Biochemist: Which surface does the antibody Fv cover on this target, a SUF system NifU family Fe-S cluster assembly protein from a Candidatus Woesearchaeota archaeon?

Target: MKTETIKESIDPNQIGEGPLTEEQQIYKENILDHYRNPHHKGTLSNATFTHTEHNPLCGDVITMHLMIKNNQITDVKFDGHGCTISQASASMLTDKLQEMTLDKIKKITRDEIMEMIGVPLGPVRSRCALLALRTVIKGLENLQ

Starting design: VH: EVQLQQSGTVLARPGASVKMSCEASGYTFTKYRMHWVKQRPGQGLEWIGAINPENDLTSYIQKFKGKAKLTAVTSTTSVYMELSSLTNEDSAVYYCTLGENMGLLLYWGQGTLVTVSA VL: EIVLTQSPVTLSVTPGDSVSLSCRASRDVLKFLHWFQQTSHESPRLLIKYASLRVSGIPSRFSGSGSGTDFTLSINSVETEDFGMYFCQQHNYGTVTFGGGTKLEIK

The predicted pose of the binder on its target:
Amino acid sequence: MKTETIKESIDPNQIGEGPLTEEQQIYKENILDHYRNPHHKGTLSNATFTHTEHNPLCGDVITMHLMIKNNQITDVKFDGHGCTISQASASMLTDKLQEMTLDKIKKITRDEIMEMIGVPLGPVRSRCALLALRTVIKGLENLQ
Amino acid sequence: EVQLQQSGTVLARPGASVKMSCEASGYTFTKYRMHWVKQRPGQGLEWIGAINPENDLTSYIQKFKGKAKLTAVTSTTSVYMELSSLTNEDSAVYYCTLGENMGLLLYWGQGTLVTVSA
Amino acid sequence: EIVLTQSPVTLSVTPGDSVSLSCRASRDVLKFLHWFQQTSHESPRLLIKYASLRVSGIPSRFSGSGSGTDFTLSINSVETEDFGMYFCQQHNYGTVTFGGGTKLEIK
């Protein structure tokens, strides 16, 4: 059972809206770990595509580098700057994308990203969480 | 009152295919992923994969890619697993289990025994 | 790929003994590590979630600790219904893996 309705506070050390359940505290720690020790951060010199999106509300910038072979992801990196949520979400997404087919990537939902995050987010932070996925989707549209 | 009711014991020949079912009740079917786990007699638990009934997105561990196929039917709140090209290594109990938060396996079905004999 | 290594493989004890079961992960899984019990020919039962959070209805003699790569399930004063298999499970990194199990058996 999850707490889902609490708005994000201004406190820079607070991840998620309001008081967190014990389970949500674990997900907060996961977010902080992905922020501090990102998975697959960097660039790919031989990427099939490289695409950048930004969130004008908070200035976050995410670049995604995808290596695609036989309609399937074979490598992925992310780079950029931004808030804890956008960077952690990009890090988590690179894990999720490994070996995924392009058709399946297009089926990833907002709810799946929010579940990866695991803490309740307000509207502004939700846009941060979705930035990496949007970058991948827009990059795929440009490739085709 | 989450309940996962699995289909009955299957006896199959090598090379055949089998399709087993997991009927779910007591929760919003499309909100949670259904996972499948294999257990050979006297052996440990082996994760096969999962399906998200909302979008039919599947994931499998490498060993089961091409071996197992997961599908979901929202109208009957059921998930199916098909195993192909059966060998005696496929003789096992197969569990469906309800996943929370991307993989917390909270509720388990009773298991389906598959026996593959020559 | 995350490998979970459980030790010992078998642990033989007398009812009333206290025991610790180990699970080691090949990579950092933070606290995304869970413990299951499987007795007789029943379905696995979740005991401890997120390394240390006891599931409702699980007796207080079960406890879990650890984070990162090194995890322990403790059973204080083993009871006769506790004999069976114990598995650890992780779900960090997009897939689920299980440890090989520890058999808790009567001496």

Structural biologist: A largely helical, highly charged one, with the light chain mainly over target E22 to D33 and the heavy chain over E99 to E115. Numbering is sequential along each chain. Every structure and binding effect here comes from computer prediction, with nothing measured.

Biochemist: Step one combines heavy-chain L57->H with light-chain K49->R and L53->Y. The old residues rest against target K104, form a salt bridge with E23 and touch E22, respectively.

Structural biologist: The trio underperforms the start badly in silico. No reliable pose emerges, so I cannot single out a cause.

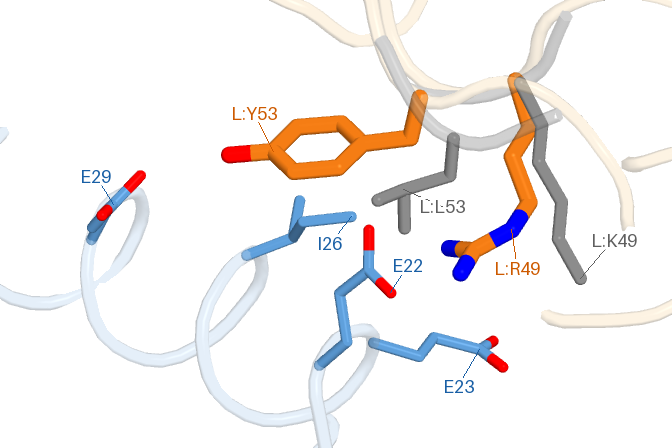
Light-chain L53->Y and K49->R near target E22, E23 and I26, with old side chains gray, new ones orange and target residues blue. In every panel, a dashed line is a polar contact in that particular model; the text follows the consensus of the predictions, so the two can differ.

Biochemist: Back on the starting design, what about light-chain K31->W, where the CDR-L1 lysine lies against target I26?

Structural biologist: It also underperforms heavily in silico, with no dependable pose. Perhaps the rigid indole cannot fit where a flexible lysine does.

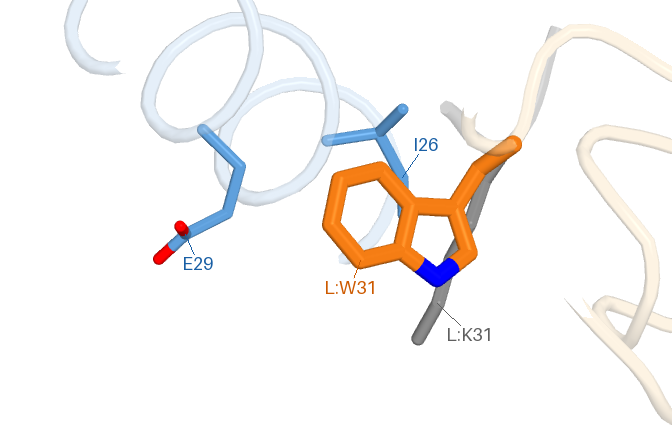
Light-chain K31->W beside target I26 and E29.

Biochemist: Next come heavy-chain T58->F and L104->E with light-chain N92->S. The threonine hydrogen-bonds to target K104, while the leucine grazes E23 and the asparagine grazes N30.

Structural biologist: This underperforms in silico, and its placement is uncertain. Phenylalanine has no hydroxyl to offer, and glutamate might repel target E23, but neither effect is isolated.

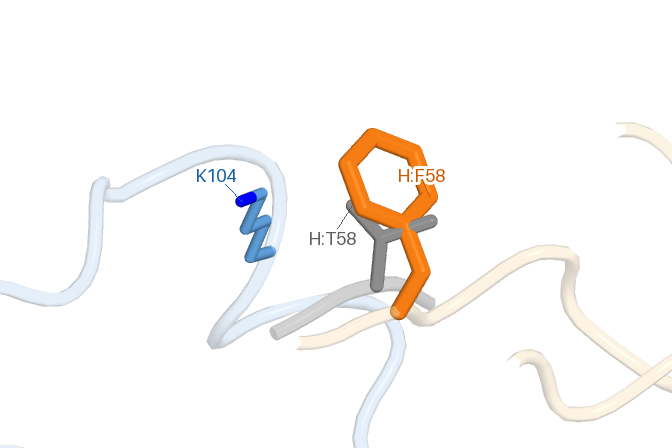
Heavy-chain T58->F beside target K104.

Biochemist: And heavy-chain N101->K? This CDR-H3 asparagine leans on target Y27, and its backbone hydrogen-bonds to Y27 and E115.

Structural biologist: It outperforms the start by a wide margin in silico, becoming the best design so far. Yet the lysine only brushes target Y27, E115 and G118. Heavy-chain M102 gains contact with target M116 but loses its backbone bond to E115, and light-chain Y93 reaches target M92. Positive charge may suit these acidic surroundings, though the contacts hardly explain so large a gain.

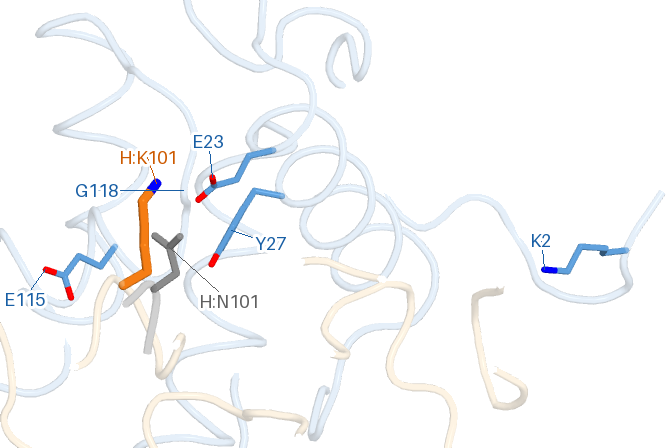
Heavy-chain N101->K among target E23, Y27, E115 and G118.

Biochemist: From there, take heavy-chain N55->W, T58->D and K101->N. N55 touches target T109 and hydrogen-bonds to E112 and the K107 backbone. T58 bonds to target K104, and K101 has those faint contacts.

Structural biologist: In silico, the set severely underperforms the best design so far. The aspartate forms a salt bridge with target K104 and the asparagine regains its backbone bond to E115, but the tryptophan keeps only the T109 contact. The lost hydrogen bonds and the reversal of the earlier gain could both contribute.

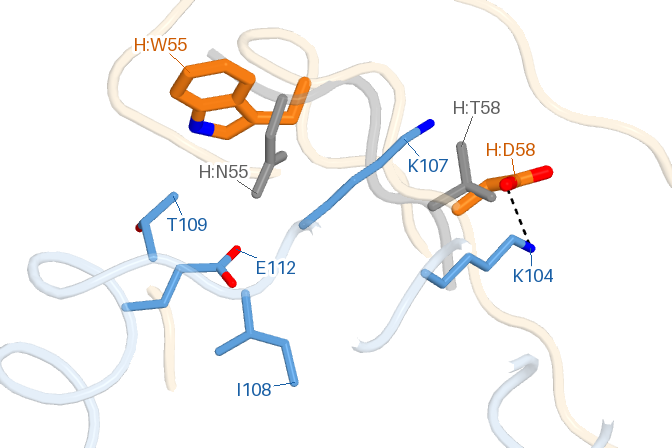
Heavy-chain N55->W and T58->D near target K104, K107, T109 and E112.

Biochemist: What does light-chain N92->K do? That CDR-L3 asparagine currently has no lasting target contact.

Structural biologist: It outperforms in silico and is carried forward. The lysine hydrogen-bonds to target N30 and forms a salt bridge with D33, probably because its long, positive side chain spans a gap asparagine cannot.

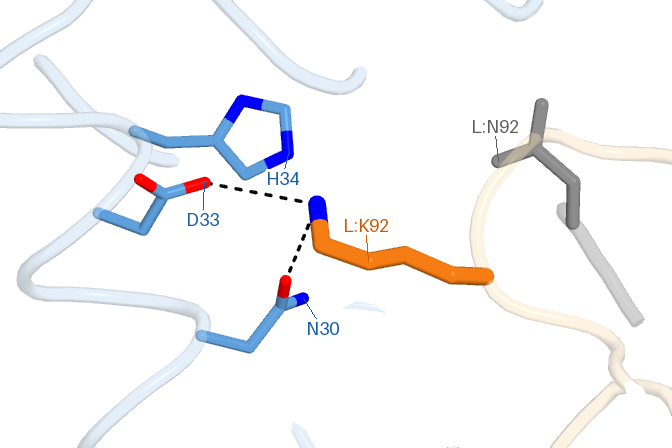
Light-chain N92->K near target N30, D33 and H34.

Biochemist: Now light-chain K49->I and Y50->K. The framework lysine pairs with target E23. The CDR-L2 tyrosine sits against E23, I26 and Y27, hydrogen-bonding to Y27.

Structural biologist: The pair underperforms sharply in silico, without a trustworthy pose. Removing a salt bridge and a well-seated ring together is presumably too costly, even with a new lysine by this acidic patch.

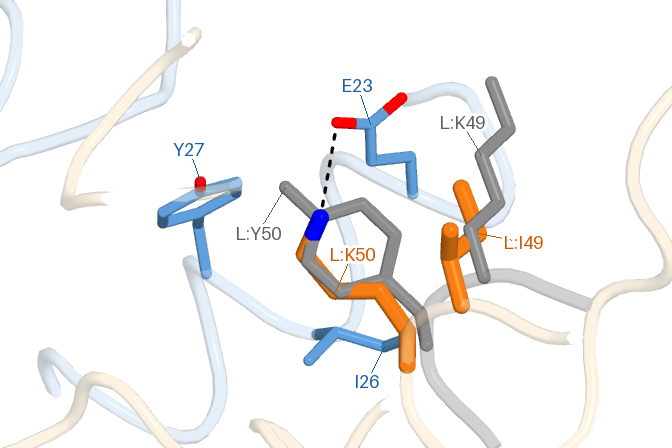
Light-chain Y50->K and K49->I near target E23, I26 and Y27.

Biochemist: How about heavy-chain R33->A? In CDR-H1, the arginine makes salt bridges with target E112 and E115.

Structural biologist: The design holds level in silico, although alanine makes no persistent contact. Those bridges may add little net benefit, as often happens when charges must shed water to pair. The arginine stays.

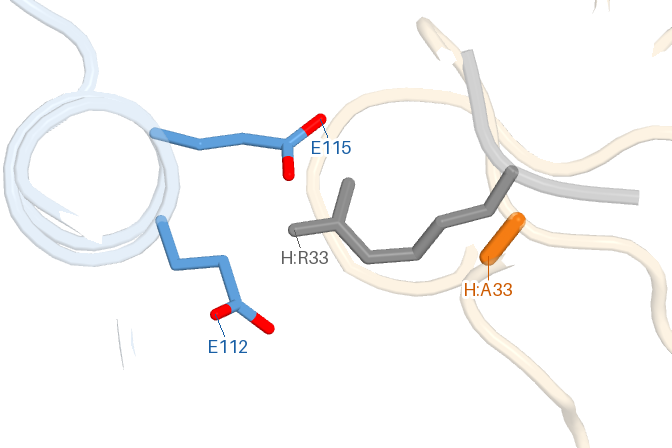
Heavy-chain R33->A beside target E112 and E115.

Biochemist: Then heavy-chain E54->Y, replacing a CDR-H2 glutamate near the like-charged target D111?

Structural biologist: In silico it is about even, and is not kept. Tyrosine removes the charge and touches target T109, so the repulsion seems minor.

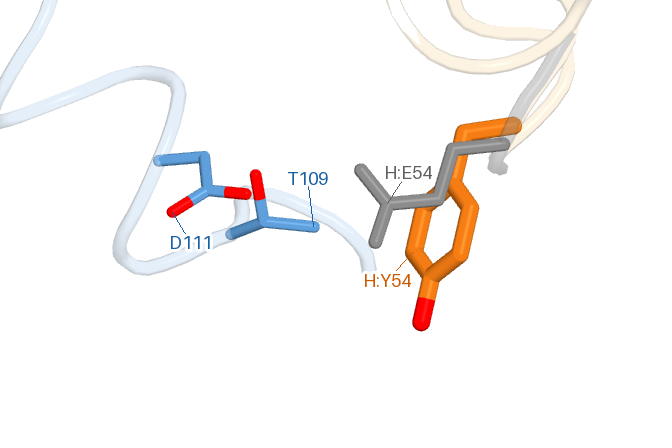
Heavy-chain E54->Y near target T109 and D111.

Biochemist: Consider heavy-chain M102->V with light-chain K31->A and K92->S. The methionine touches target E115, the first lysine touches I26, and the second bonds to N30 and D33.

Structural biologist: That greatly underperforms in silico. Valine and alanine keep their partners, but serine loses both. This fits the lysine's earlier benefit, though shortening the other side chains may also hurt.

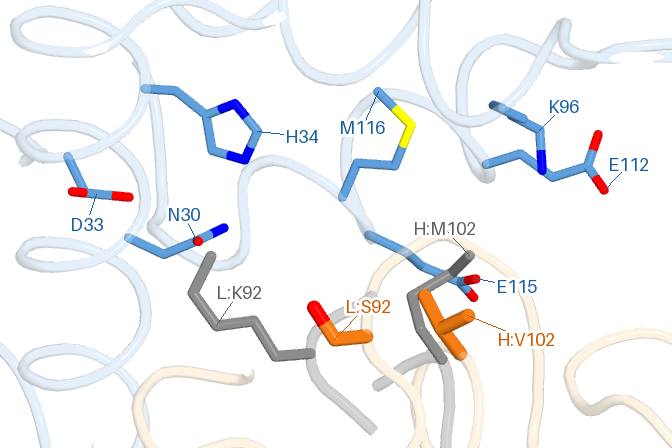
Heavy-chain M102->V and light-chain K92->S with target N30, D33 and E115.

Biochemist: Another step joins heavy-chain K101->N and M102->E to light-chain L53->M. The lysine now rests on target Y27 and bonds to it through its backbone. The methionine touches E115, and the leucine E22 and E23.

Structural biologist: Performance is comparable in silico, so none is adopted. The asparagine keeps contact with target Y27 and hydrogen-bonds to E23 and, through its backbone, E115. The glutamate pairs with target K96 and gains a backbone bond to E115, despite their like charges. The new methionine touches only E22. These interactions may offset losing the lysine, which appears dispensable in this setting.

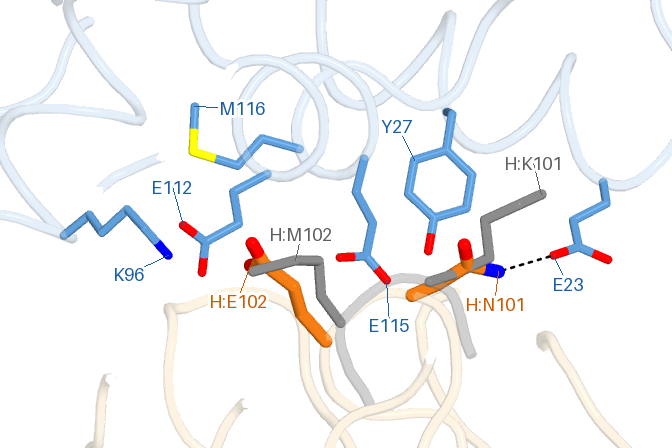
Heavy-chain K101->N and M102->E near target E23, Y27, K96 and E115.

Biochemist: What of heavy-chain E54->V, M102->Q and L106->D? The glutamate is near target D111, the methionine touches E115, and the leucine has no regular partner.

Structural biologist: Again there is no real change in silico, and the best design so far stands. Glutamine contacts target E115 and M116, with a backbone bond to E115, while valine and aspartate engage nothing consistently. Heavy-chain position 102 seems to accept long polar side chains too.

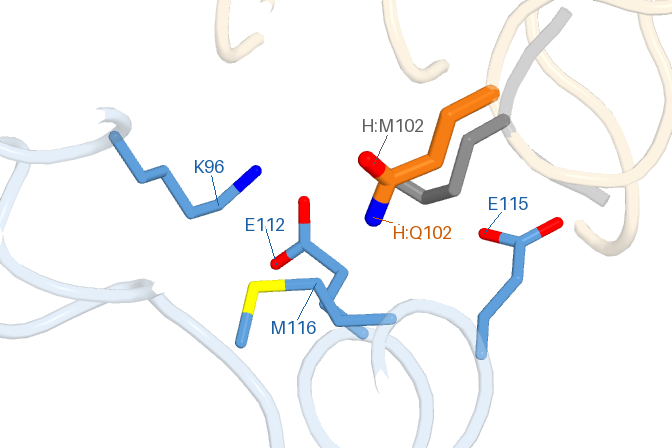
Heavy-chain M102->Q near target E115 and M116.

Biochemist: Suppose heavy-chain L57->I accompanies light-chain L53->M. The first leucine contacts target K104, K107 and I108, the second E22 and E23.

Structural biologist: Together they outperform in silico, and both are kept. Isoleucine retains target K104 and I108, and methionine retains E22. Heavy-chain D56 gains a backbone bond to target K104, while heavy-chain M102 loses contact with E115. Isoleucine's branching might settle CDR-H2, but credit cannot be divided between the swaps.

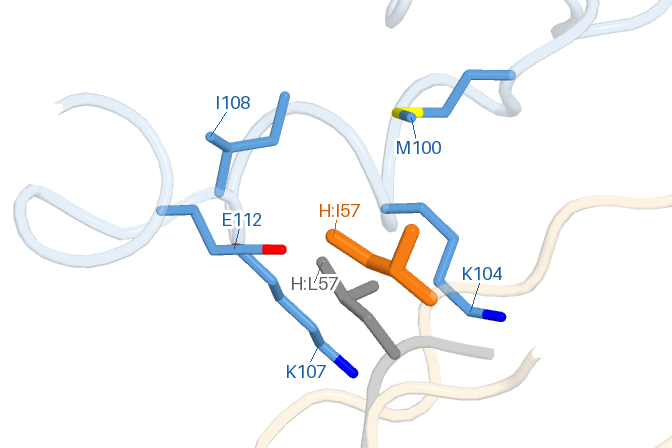
Heavy-chain L57->I near target K104, K107 and I108.

Biochemist: On that design, how do heavy-chain M102->L and light-chain R54->S and V96->T fare? The methionine now touches target M116, and the others have no stable contact.

Structural biologist: They match it in silico and are set aside. Leucine touches both target E115 and M116, but heavy-chain K101 loses a backbone bond to E115, possibly an even trade. Serine and threonine find no partner.

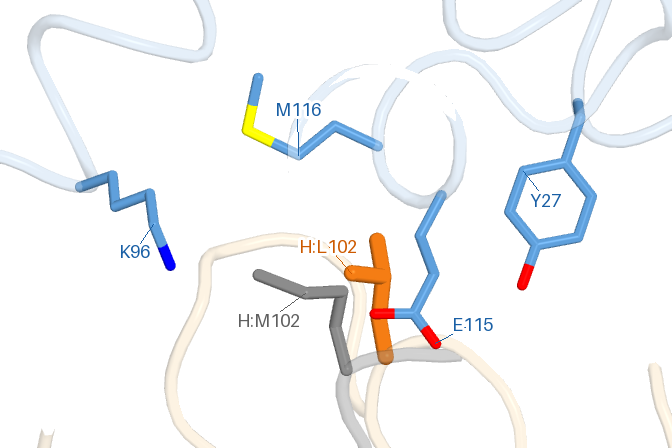
Heavy-chain M102->L near target Y27, E115 and M116.

Biochemist: And heavy-chain M102->L with light-chain Y93->G and T95->P? The methionine touches target M116, the tyrosine touches H39, and the threonine makes no sustained contact.

Structural biologist: This combination outperforms in silico and is kept. Leucine again meets target E115 and M116. Glycine and proline have no steady partners, but light-chain H91 gains a hydrogen bond to target Y27, and light-chain K92 now also lies against N30. Since the leucine brought no gain in the previous combination, I suspect a reshaped CDR-L3, though no swap is isolated.

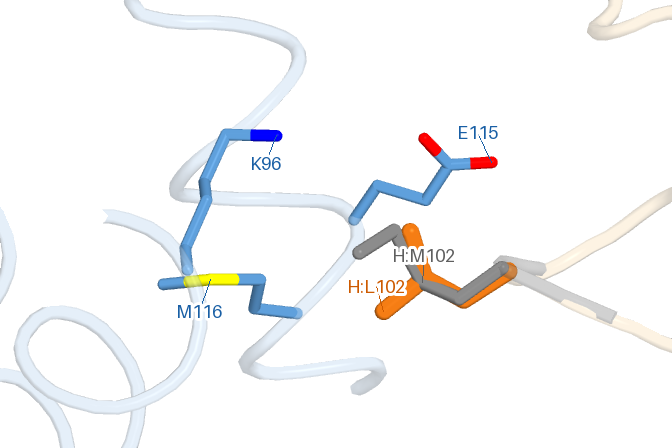
Heavy-chain M102->L beside target K96, E115 and M116.

Biochemist: Which design is best overall?

Structural biologist: That one, with heavy-chain L57->I, N101->K and M102->L, and light-chain L53->M, N92->K, Y93->G and T95->P. It far outperforms the start in silico, with a confidently predicted interface.

Final design: VH: EVQLQQSGTVLARPGASVKMSCEASGYTFTKYRMHWVKQRPGQGLEWIGAINPENDITSYIQKFKGKAKLTAVTSTTSVYMELSSLTNEDSAVYYCTLGEKLGLLLYWGQGTLVTVSA VL: EIVLTQSPVTLSVTPGDSVSLSCRASRDVLKFLHWFQQTSHESPRLLIKYASMRVSGIPSRFSGSGSGTDFTLSINSVETEDFGMYFCQQHKGGPVTFGGGTKLEIK

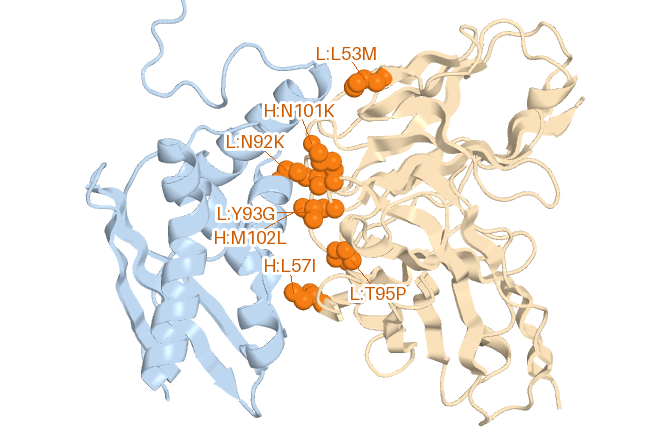
The whole final complex, with the target pale blue, the binder pale orange and side chains that differ from the start as orange spheres.

Biochemist: So what does this target want from a binder?

Structural biologist: The predictions most clearly favor lysines that reach its acidic residues: heavy-chain K101, which ends up paired with target E23, and light-chain K92 at target N30 and D33. Around target I26 and Y27, the favored design keeps the aromatic light-chain F32 and Y50, with H91 supplying a hydrogen bond. Its heavy chain offers small polar N52 and N55 to target E112, and aliphatic I57 and L102 to target I108 and M116.

Charge pairing matters unevenly, since heavy-chain R33 and E54 can each be replaced with little predicted effect. The predictions argue against tryptophan at light-chain 31. Less certainly, because the swaps come in groups, they disfavor bulky rings at heavy-chain 55 and 58, serine at light-chain 92, and losing light-chain K49 and Y50 together.